Reading substitutions in a nanobody against RNase P component 4

The target is archaeal RNase P component 4: MGIPRRLRKKKAHQRKQRAIAAQSRLGTILAQPQLFEDILIKSVSRDIWRLSTRHQLGLPSEIKHWICRHCNTLIRPGVSARIRIRNGIRIITCECGKVRRFPLSRLNK

The starting nanobody, numbered sequentially along its chain, is: QVQLVETGGGLVQPGGSLRLSCTASGFTLSSFIATWYRQAPGKQRELVAVIGYFYDEPNYTDSVRGRFTISRDNTKNMVYLQMNSLKPEDTAVYYCNVLGSESWGQGTQVTVSS

The predicted pose of the binder on its target:
Amino acid sequence: MGIPRRLRKKKAHQRKQRAIAAQSRLGTILAQPQLFEDILIKSVSRDIWRLSTRHQLGLPSEIKHWICRHCNTLIRPGVSARIRIRNGIRIITCECGKVRRFPLSRLNK
Amino acid sequence: QVQLVETGGGLVQPGGSLRLSCTASGFTLSSFIATWYRQAPGKQRELVAVIGYFYDEPNYTDSVRGRFTISRDNTKNMVYLQMNSLKPEDTAVYYCNVLGSESWGQGTQVTVSS
Repeated sequence: MGIPRRLRKKKAHQRKQRAIAAQSRLGTILAQPQLFEDILIKSVSRDIWRLSTRHQLGLPSEIKHWICRHCNTLIRPGVSARIRIRNGIRIITCECGKVRRFPLSRLNK
Repeated sequence: QVQLVETGGGLVQPGGSLRLSCTASGFTLSSFIATWYRQAPGKQRELVAVIGYFYDEPNYTDSVRGRFTISRDNTKNMVYLQMNSLKPEDTAVYYCNVLGSESWGQGTQVTVSS
């Protein structure tokens, strides 16, 4: 019935370690989204976001600005998002309608 | 050591149903995104269904949406594909896999013919 406190902590640590490994695997997929079907990329993008929030992991730095915070879809210029540059500001509009703005002097890719 | 084994295929008439099963051994299936693919003779393998790490909101290719349902049972370390309203164009070898694996099992044959 009740699980000992020490065993509960061990299971929680193991779950977090599995989530870290899963997030790493998902990150490698999202680095090359053109190699995979669109519905698969949408599932991967949603799952990496949920792993980050569920387990308090943070998103990998390479992709954290490229996941839409409203719909959790990978931002893909010309596929799922539109990019414009206006007055030194990069303006990214996700297909869900959300807009993010980045000064070009800050974005050193 | 690490294996995915597909079962449940067979011969069925149009309009019929089959339930495919995928059993994982040597690893915990719930740690991965699971997929079903299929390959008809002379065609490339194509994605059919995806169920994510968190199991909610599975996704499907348009040709099977509304007819097929992917699900998983993490207590049995299994993934399923319920196929309803089967059509002759669903005839193929069906494979399960996990995202990121290039290793494929033998698959299970589904044949839909009148």

All structures and effects here are computed, coming from comparisons of predicted interfaces rather than from measurements.

I33E/D56S: keep or toss, for predicted binding? Toss; it falls far below the parent, the best design so far. In the parent, CDR1's I33 rests against target L26, V44 and D47, while CDR2's D56 has no lasting contact. The design cannot be placed reliably. Glutamate probably suits neither the greasy pair nor the acidic D47, though D56S may contribute.

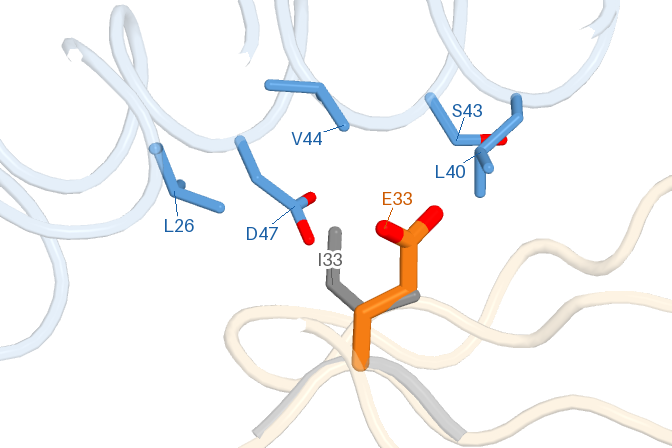
I33E laid onto the parent's pose near target L26, V44 and D47, with old side chains gray, new ones orange and target residues blue throughout. Dashes in these pictures mark polar contacts in a single prediction; the text counts only contacts that most of the models share.

Is Y53S a predicted improvement or a regression? Neither; it performs on par, and the parent stays. In CDR2, Y53 lies against target A22, D47 and L51, and its backbone hydrogen-bonds to D47. Serine gives up that packing, and binder F32 leaves target R25, but a hydrogen bond to D47 remains. The ring appears dispensable.

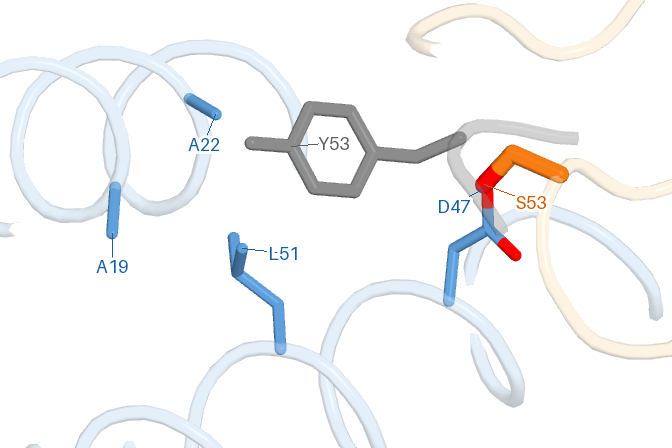
Y53S with target A22, D47 and L51.

Does modelled binding drop with F32E/V50M? Yes, steeply. In the parent, CDR1's F32 leans on target R25, and CDR2's V50 sits against target L40 and S43. No trustworthy pose emerges. Glutamate removes a flat surface for the arginine to lie on, and methionine may crowd a site that fits valine; either could be responsible.

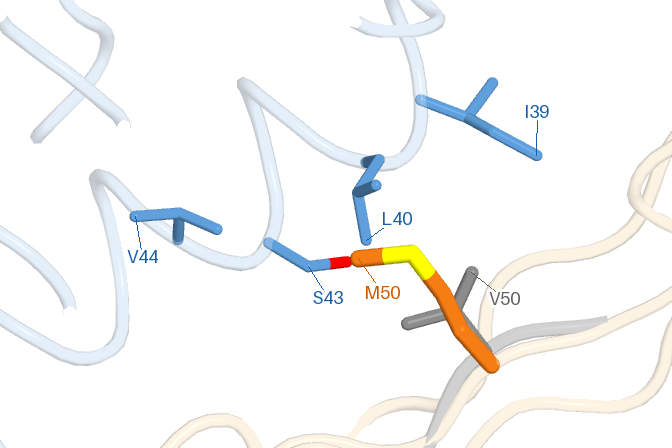
V50M laid onto the parent's pose near target I39, L40, S43 and V44.

Would Y53W be expected to bind less well than the parent? Yes, much less well, and its placement is uncertain. Since serine is tolerated here, losing tyrosine's contacts is an unlikely explanation. More plausibly, the double ring is too large for the space by target A22, D47 and L51.

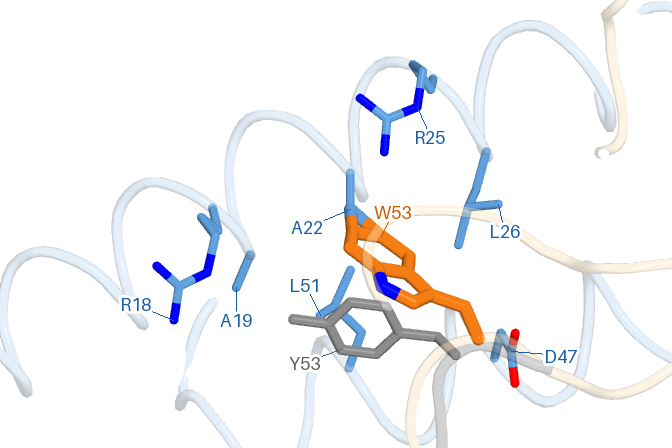
Y53W with target A22, R25, L26, D47 and L51.

Does G52Y/L99Y weaken or strengthen the predicted association? It weakens it greatly. CDR2's G52 only grazes target D47, while CDR3's L99 nestles against target I29 and L40. The design finds no dependable pose. Both substitutions add bulk, which may overfill either site.

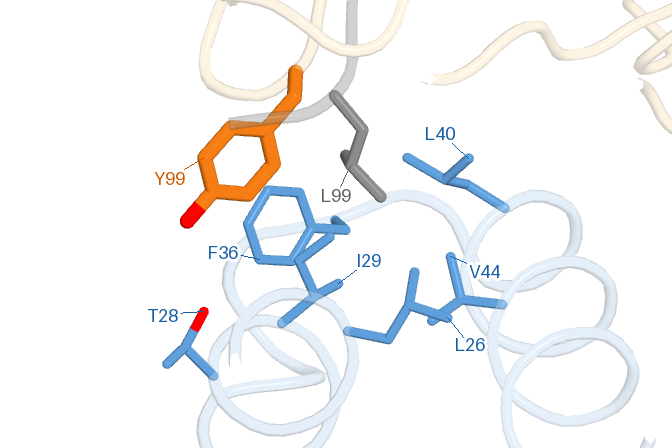
L99Y with target L26, I29, F36 and L40.

With Y53F/E57L, does the modelled binder become less sticky? Yes, less sticky, with no clear pose. Phenylalanine keeps the ring at binder position 53 but drops its hydroxyl. The parent's E57, in CDR2, makes a backbone hydrogen bond to target R46, and leucine removes a negative charge beside that arginine. The two effects cannot be separated.

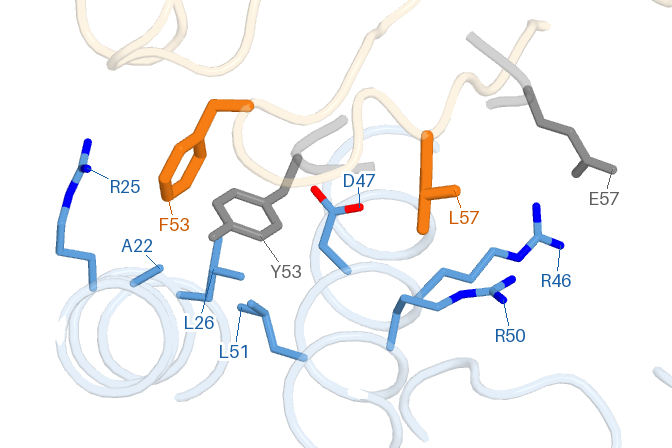
Y53F/E57L with target A22, R46, D47, R50 and L51.

Should we keep or toss S31T/G52D? Toss; predicted binding worsens. In CDR1, T31 preserves serine's backbone hydrogen bond to target R25. Binder D52 gains a salt bridge with target R46, but also presses against target D47, which glycine merely brushed. Repulsion between the acids may outweigh the bridge, although the threonine is not tested alone.

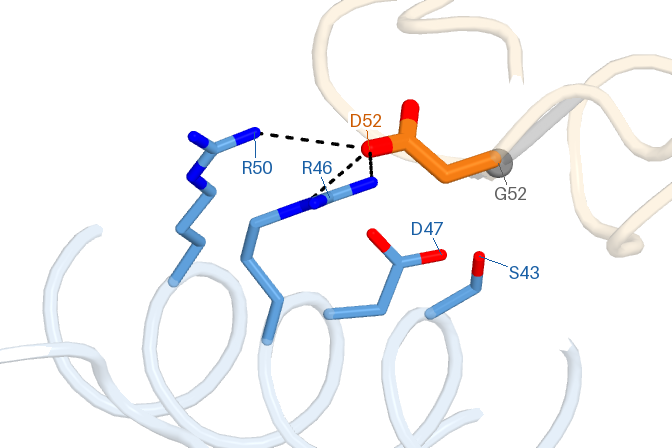
G52D with target S43, R46, D47 and R50.

Is G52A/D56T a step forward or back in predicted binding? A step back, and the pose becomes doubtful. Alanine adds just a methyl group near target D47, and threonine replaces an aspartate with no regular partner. The contacts do not explain the loss, though the loop may need glycine's flexibility.

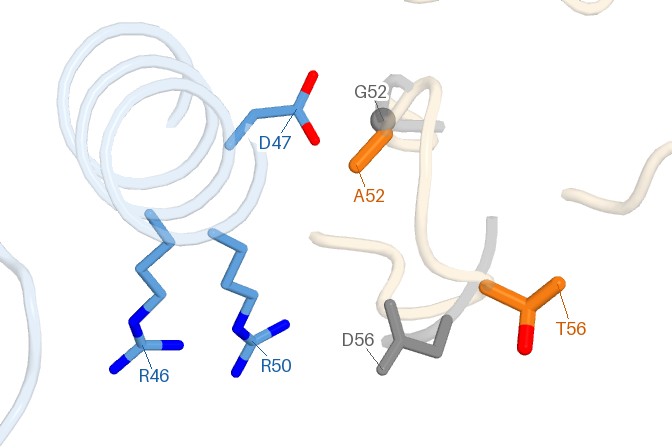
G52A/D56T with target R46, D47 and R50.

Judge F32D/I33R: does computed binding fall? Yes, a long way, leaving no reliable placement. The parent's F32 covers target R25, and its I33 meets target L26, V44 and D47. Opposite charges are available for both new residues, yet burying charge where hydrophobic side chains sat probably costs more than pairing returns.

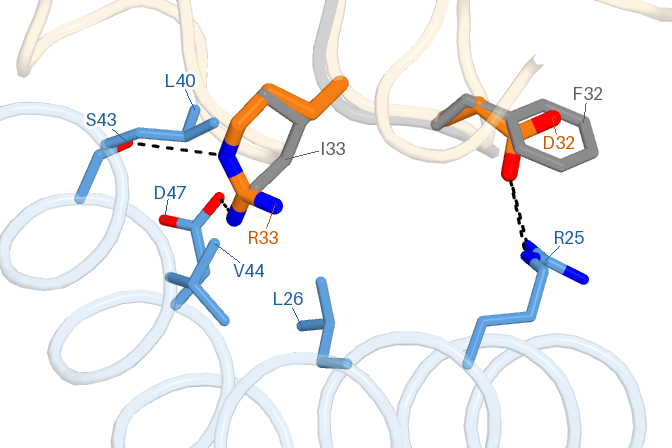
F32D/I33R with target R25, L26, V44 and D47.

Would S31K/E57R bind less well in the prediction? Yes, far less well. The parent's S31 and E57 make backbone hydrogen bonds to target R25 and R46, respectively, and the design has no convincing pose. Both substitutions bring positive charge toward an arginine-rich surface, so repulsion is a reasonable guess.

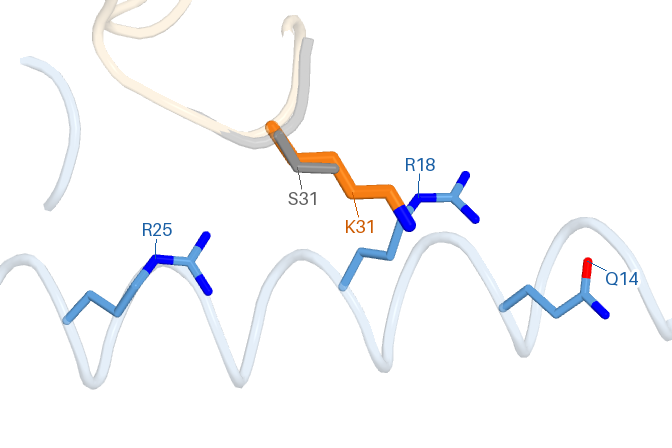
S31K laid onto the parent's pose near target Q14, R18 and R25.

Does I33L loosen or tighten the modelled association? It tightens it, and this design becomes the parent. Where isoleucine touches target L26, V44 and D47, leucine meets S43 and V44. Binder Y53 also gains a hydrogen bond to target R25 and contact with L26. Moving the side chain's branch outward, while staying hydrophobic, seems to let the neighboring loops settle better.

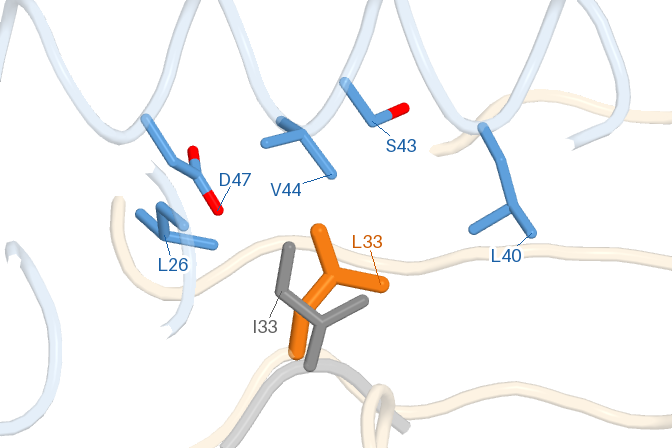
I33L with target L26, S43, V44 and D47.

With T35N/L99Y, is the binder predicted to become less sticky? Yes, much less, and it cannot be positioned with confidence. CDR1's T35 only skims target L40, whereas binder L99 fits against target I29 and L40. Tyrosine at 99 has now appeared in two large losses, which suggests a preference for leucine, but each time it has a companion substitution.

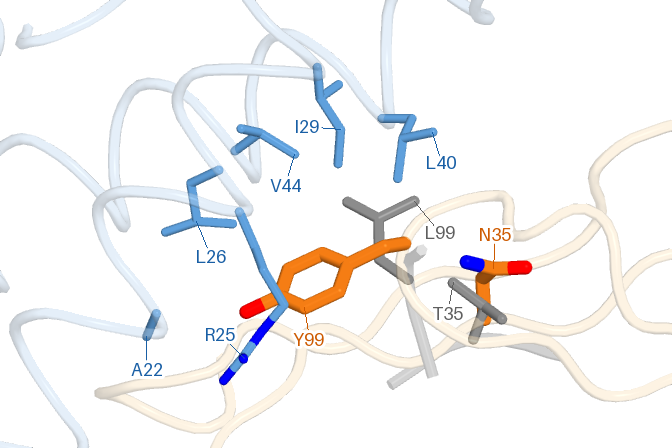
T35N/L99Y with target L26, I29, L40 and V44.

Is S31Q/G52K one to keep or to toss? Toss; expected binding worsens sharply, with no credible pose. Glutamine could in principle retain S31's backbone bond to target R25. Lysine replaces a glycine just touching target D47 and could pair with that acid, but it also brings bulk and positive charge near target R46 and R50, making it the likelier suspect.

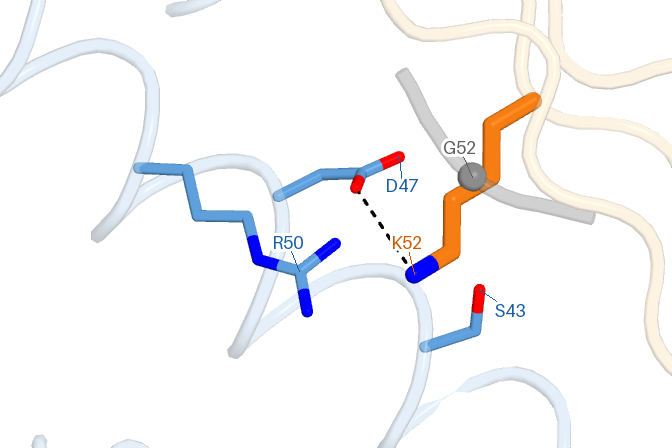
G52K with target S43, D47 and R50.

Is Y53K an improvement or a regression in computed binding? A large regression. Lysine keeps the backbone hydrogen bond to target D47 but loses tyrosine's contacts with A22, L26 and L51 and its bond to R25. Binder V50 also leaves target L40, and binder E57 loses a salt bridge with target R46. Because serine manages without the ring, lysine's length and charge are the more probable trouble.

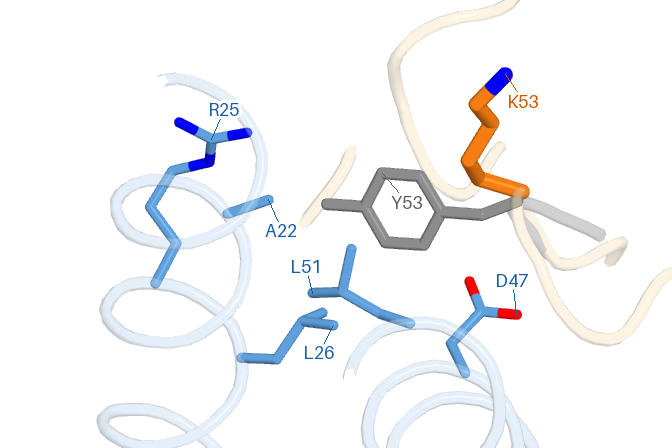
Y53K with target A22, R25, L26, D47 and L51.

Does predicted binding drop with S31D/F32Y? No, it climbs, and both substitutions join the parent. Binder D31 keeps the backbone bond to target R25 and adds a salt bridge with R18, while Y32 lies on R25 as phenylalanine did. Binder S30 gains a hydrogen bond to target R18, L33 trades target S43 for L26, and Y53 loses L26. The new charge pair is an attractive explanation, though neither substitution is isolated.

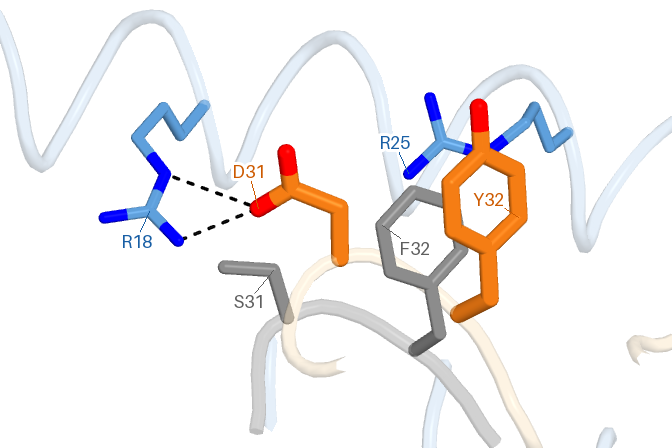
S31D/F32Y with target R18 and R25.

Would S30R/F54Y be expected to bind less well? No, about as well, so the parent stands. In CDR1, R30 replaces a hydrogen bond to target R18 with a nearby like charge. In CDR2, Y54 keeps phenylalanine's contacts with target L51 and R54, loses D47 and R50, and hydrogen-bonds to R54 and H55. Binder L33 slips off target L26. Gains and losses may cancel.

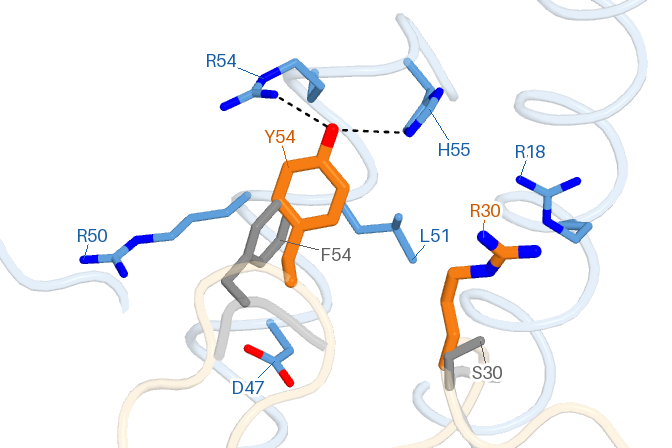
S30R/F54Y with target R18, L51, R54 and H55.

Does Y53S/G100P weaken or strengthen the predicted association? It strengthens it, and both substitutions are kept. Binder S53 sheds the ring's packing but holds target D47 through backbone and side chain. In CDR3, proline reaches target R25 and I29, where glycine had no steady contact. Binder F54 moves from target R50 toward R18 and A19, and L33 regains target S43, while binder S30 and L47 let go of target R18 and I39, respectively. Y53S was neutral in an earlier parent, which hints at proline's added surface and stiffness without proving its role.

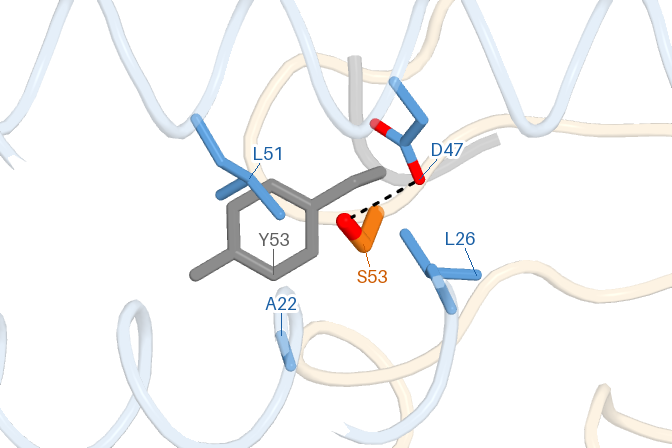
Y53S with target A22, L26, D47 and L51.

This last design is the best overall. It carries S31D/F32Y/I33L/Y53S/G100P, has a confidently modelled interface, and is predicted to bind far better than the start: QVQLVETGGGLVQPGGSLRLSCTASGFTLSDYLATWYRQAPGKQRELVAVIGSFYDEPNYTDSVRGRFTISRDNTKNMVYLQMNSLKPEDTAVYYCNVLPSESWGQGTQVTVSS

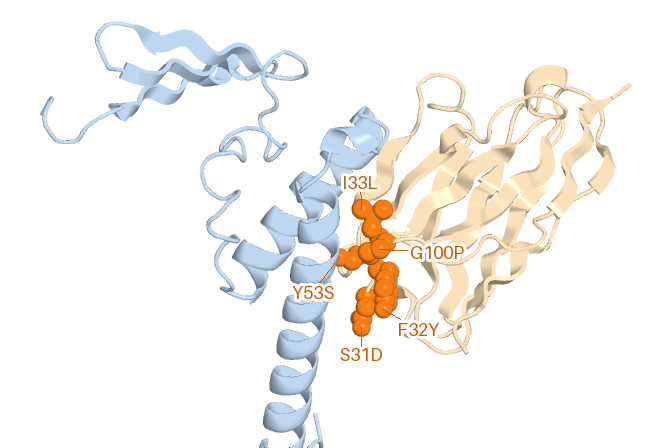
The final complex, with the target pale blue, the binder pale orange and side chains that differ from the start as orange spheres.

For this target, the predictions favor modestly sized hydrophobic side chains against its helices: binder L33 on target L26, S43 and V44, V50 on L40 and S43, L99 on I29 and L40, and P100 on R25 and I29. Binder Y37, L47 and N59 extend the interface toward target E37, L40 and I39.

Around that core, they favor acids and rings facing the target's basic residues. Binder D31 pairs with target R18, and binder E57 with target R46 and R50. An aromatic at binder 32 covers target R25, while binder F54 and Y55 lie along target R15, R18, A19, R50, L51, R54 and H55. Binder position 53 needs to reach target D47 with a hydrogen bond, which serine or tyrosine can do.

The predictions most directly disfavor tryptophan or lysine at binder 53. On the weaker evidence of paired substitutions, they also argue against charge at 32 or 33, positive residues at 31 or 57, extra bulk at 50 or 99, and any tested replacement of G52.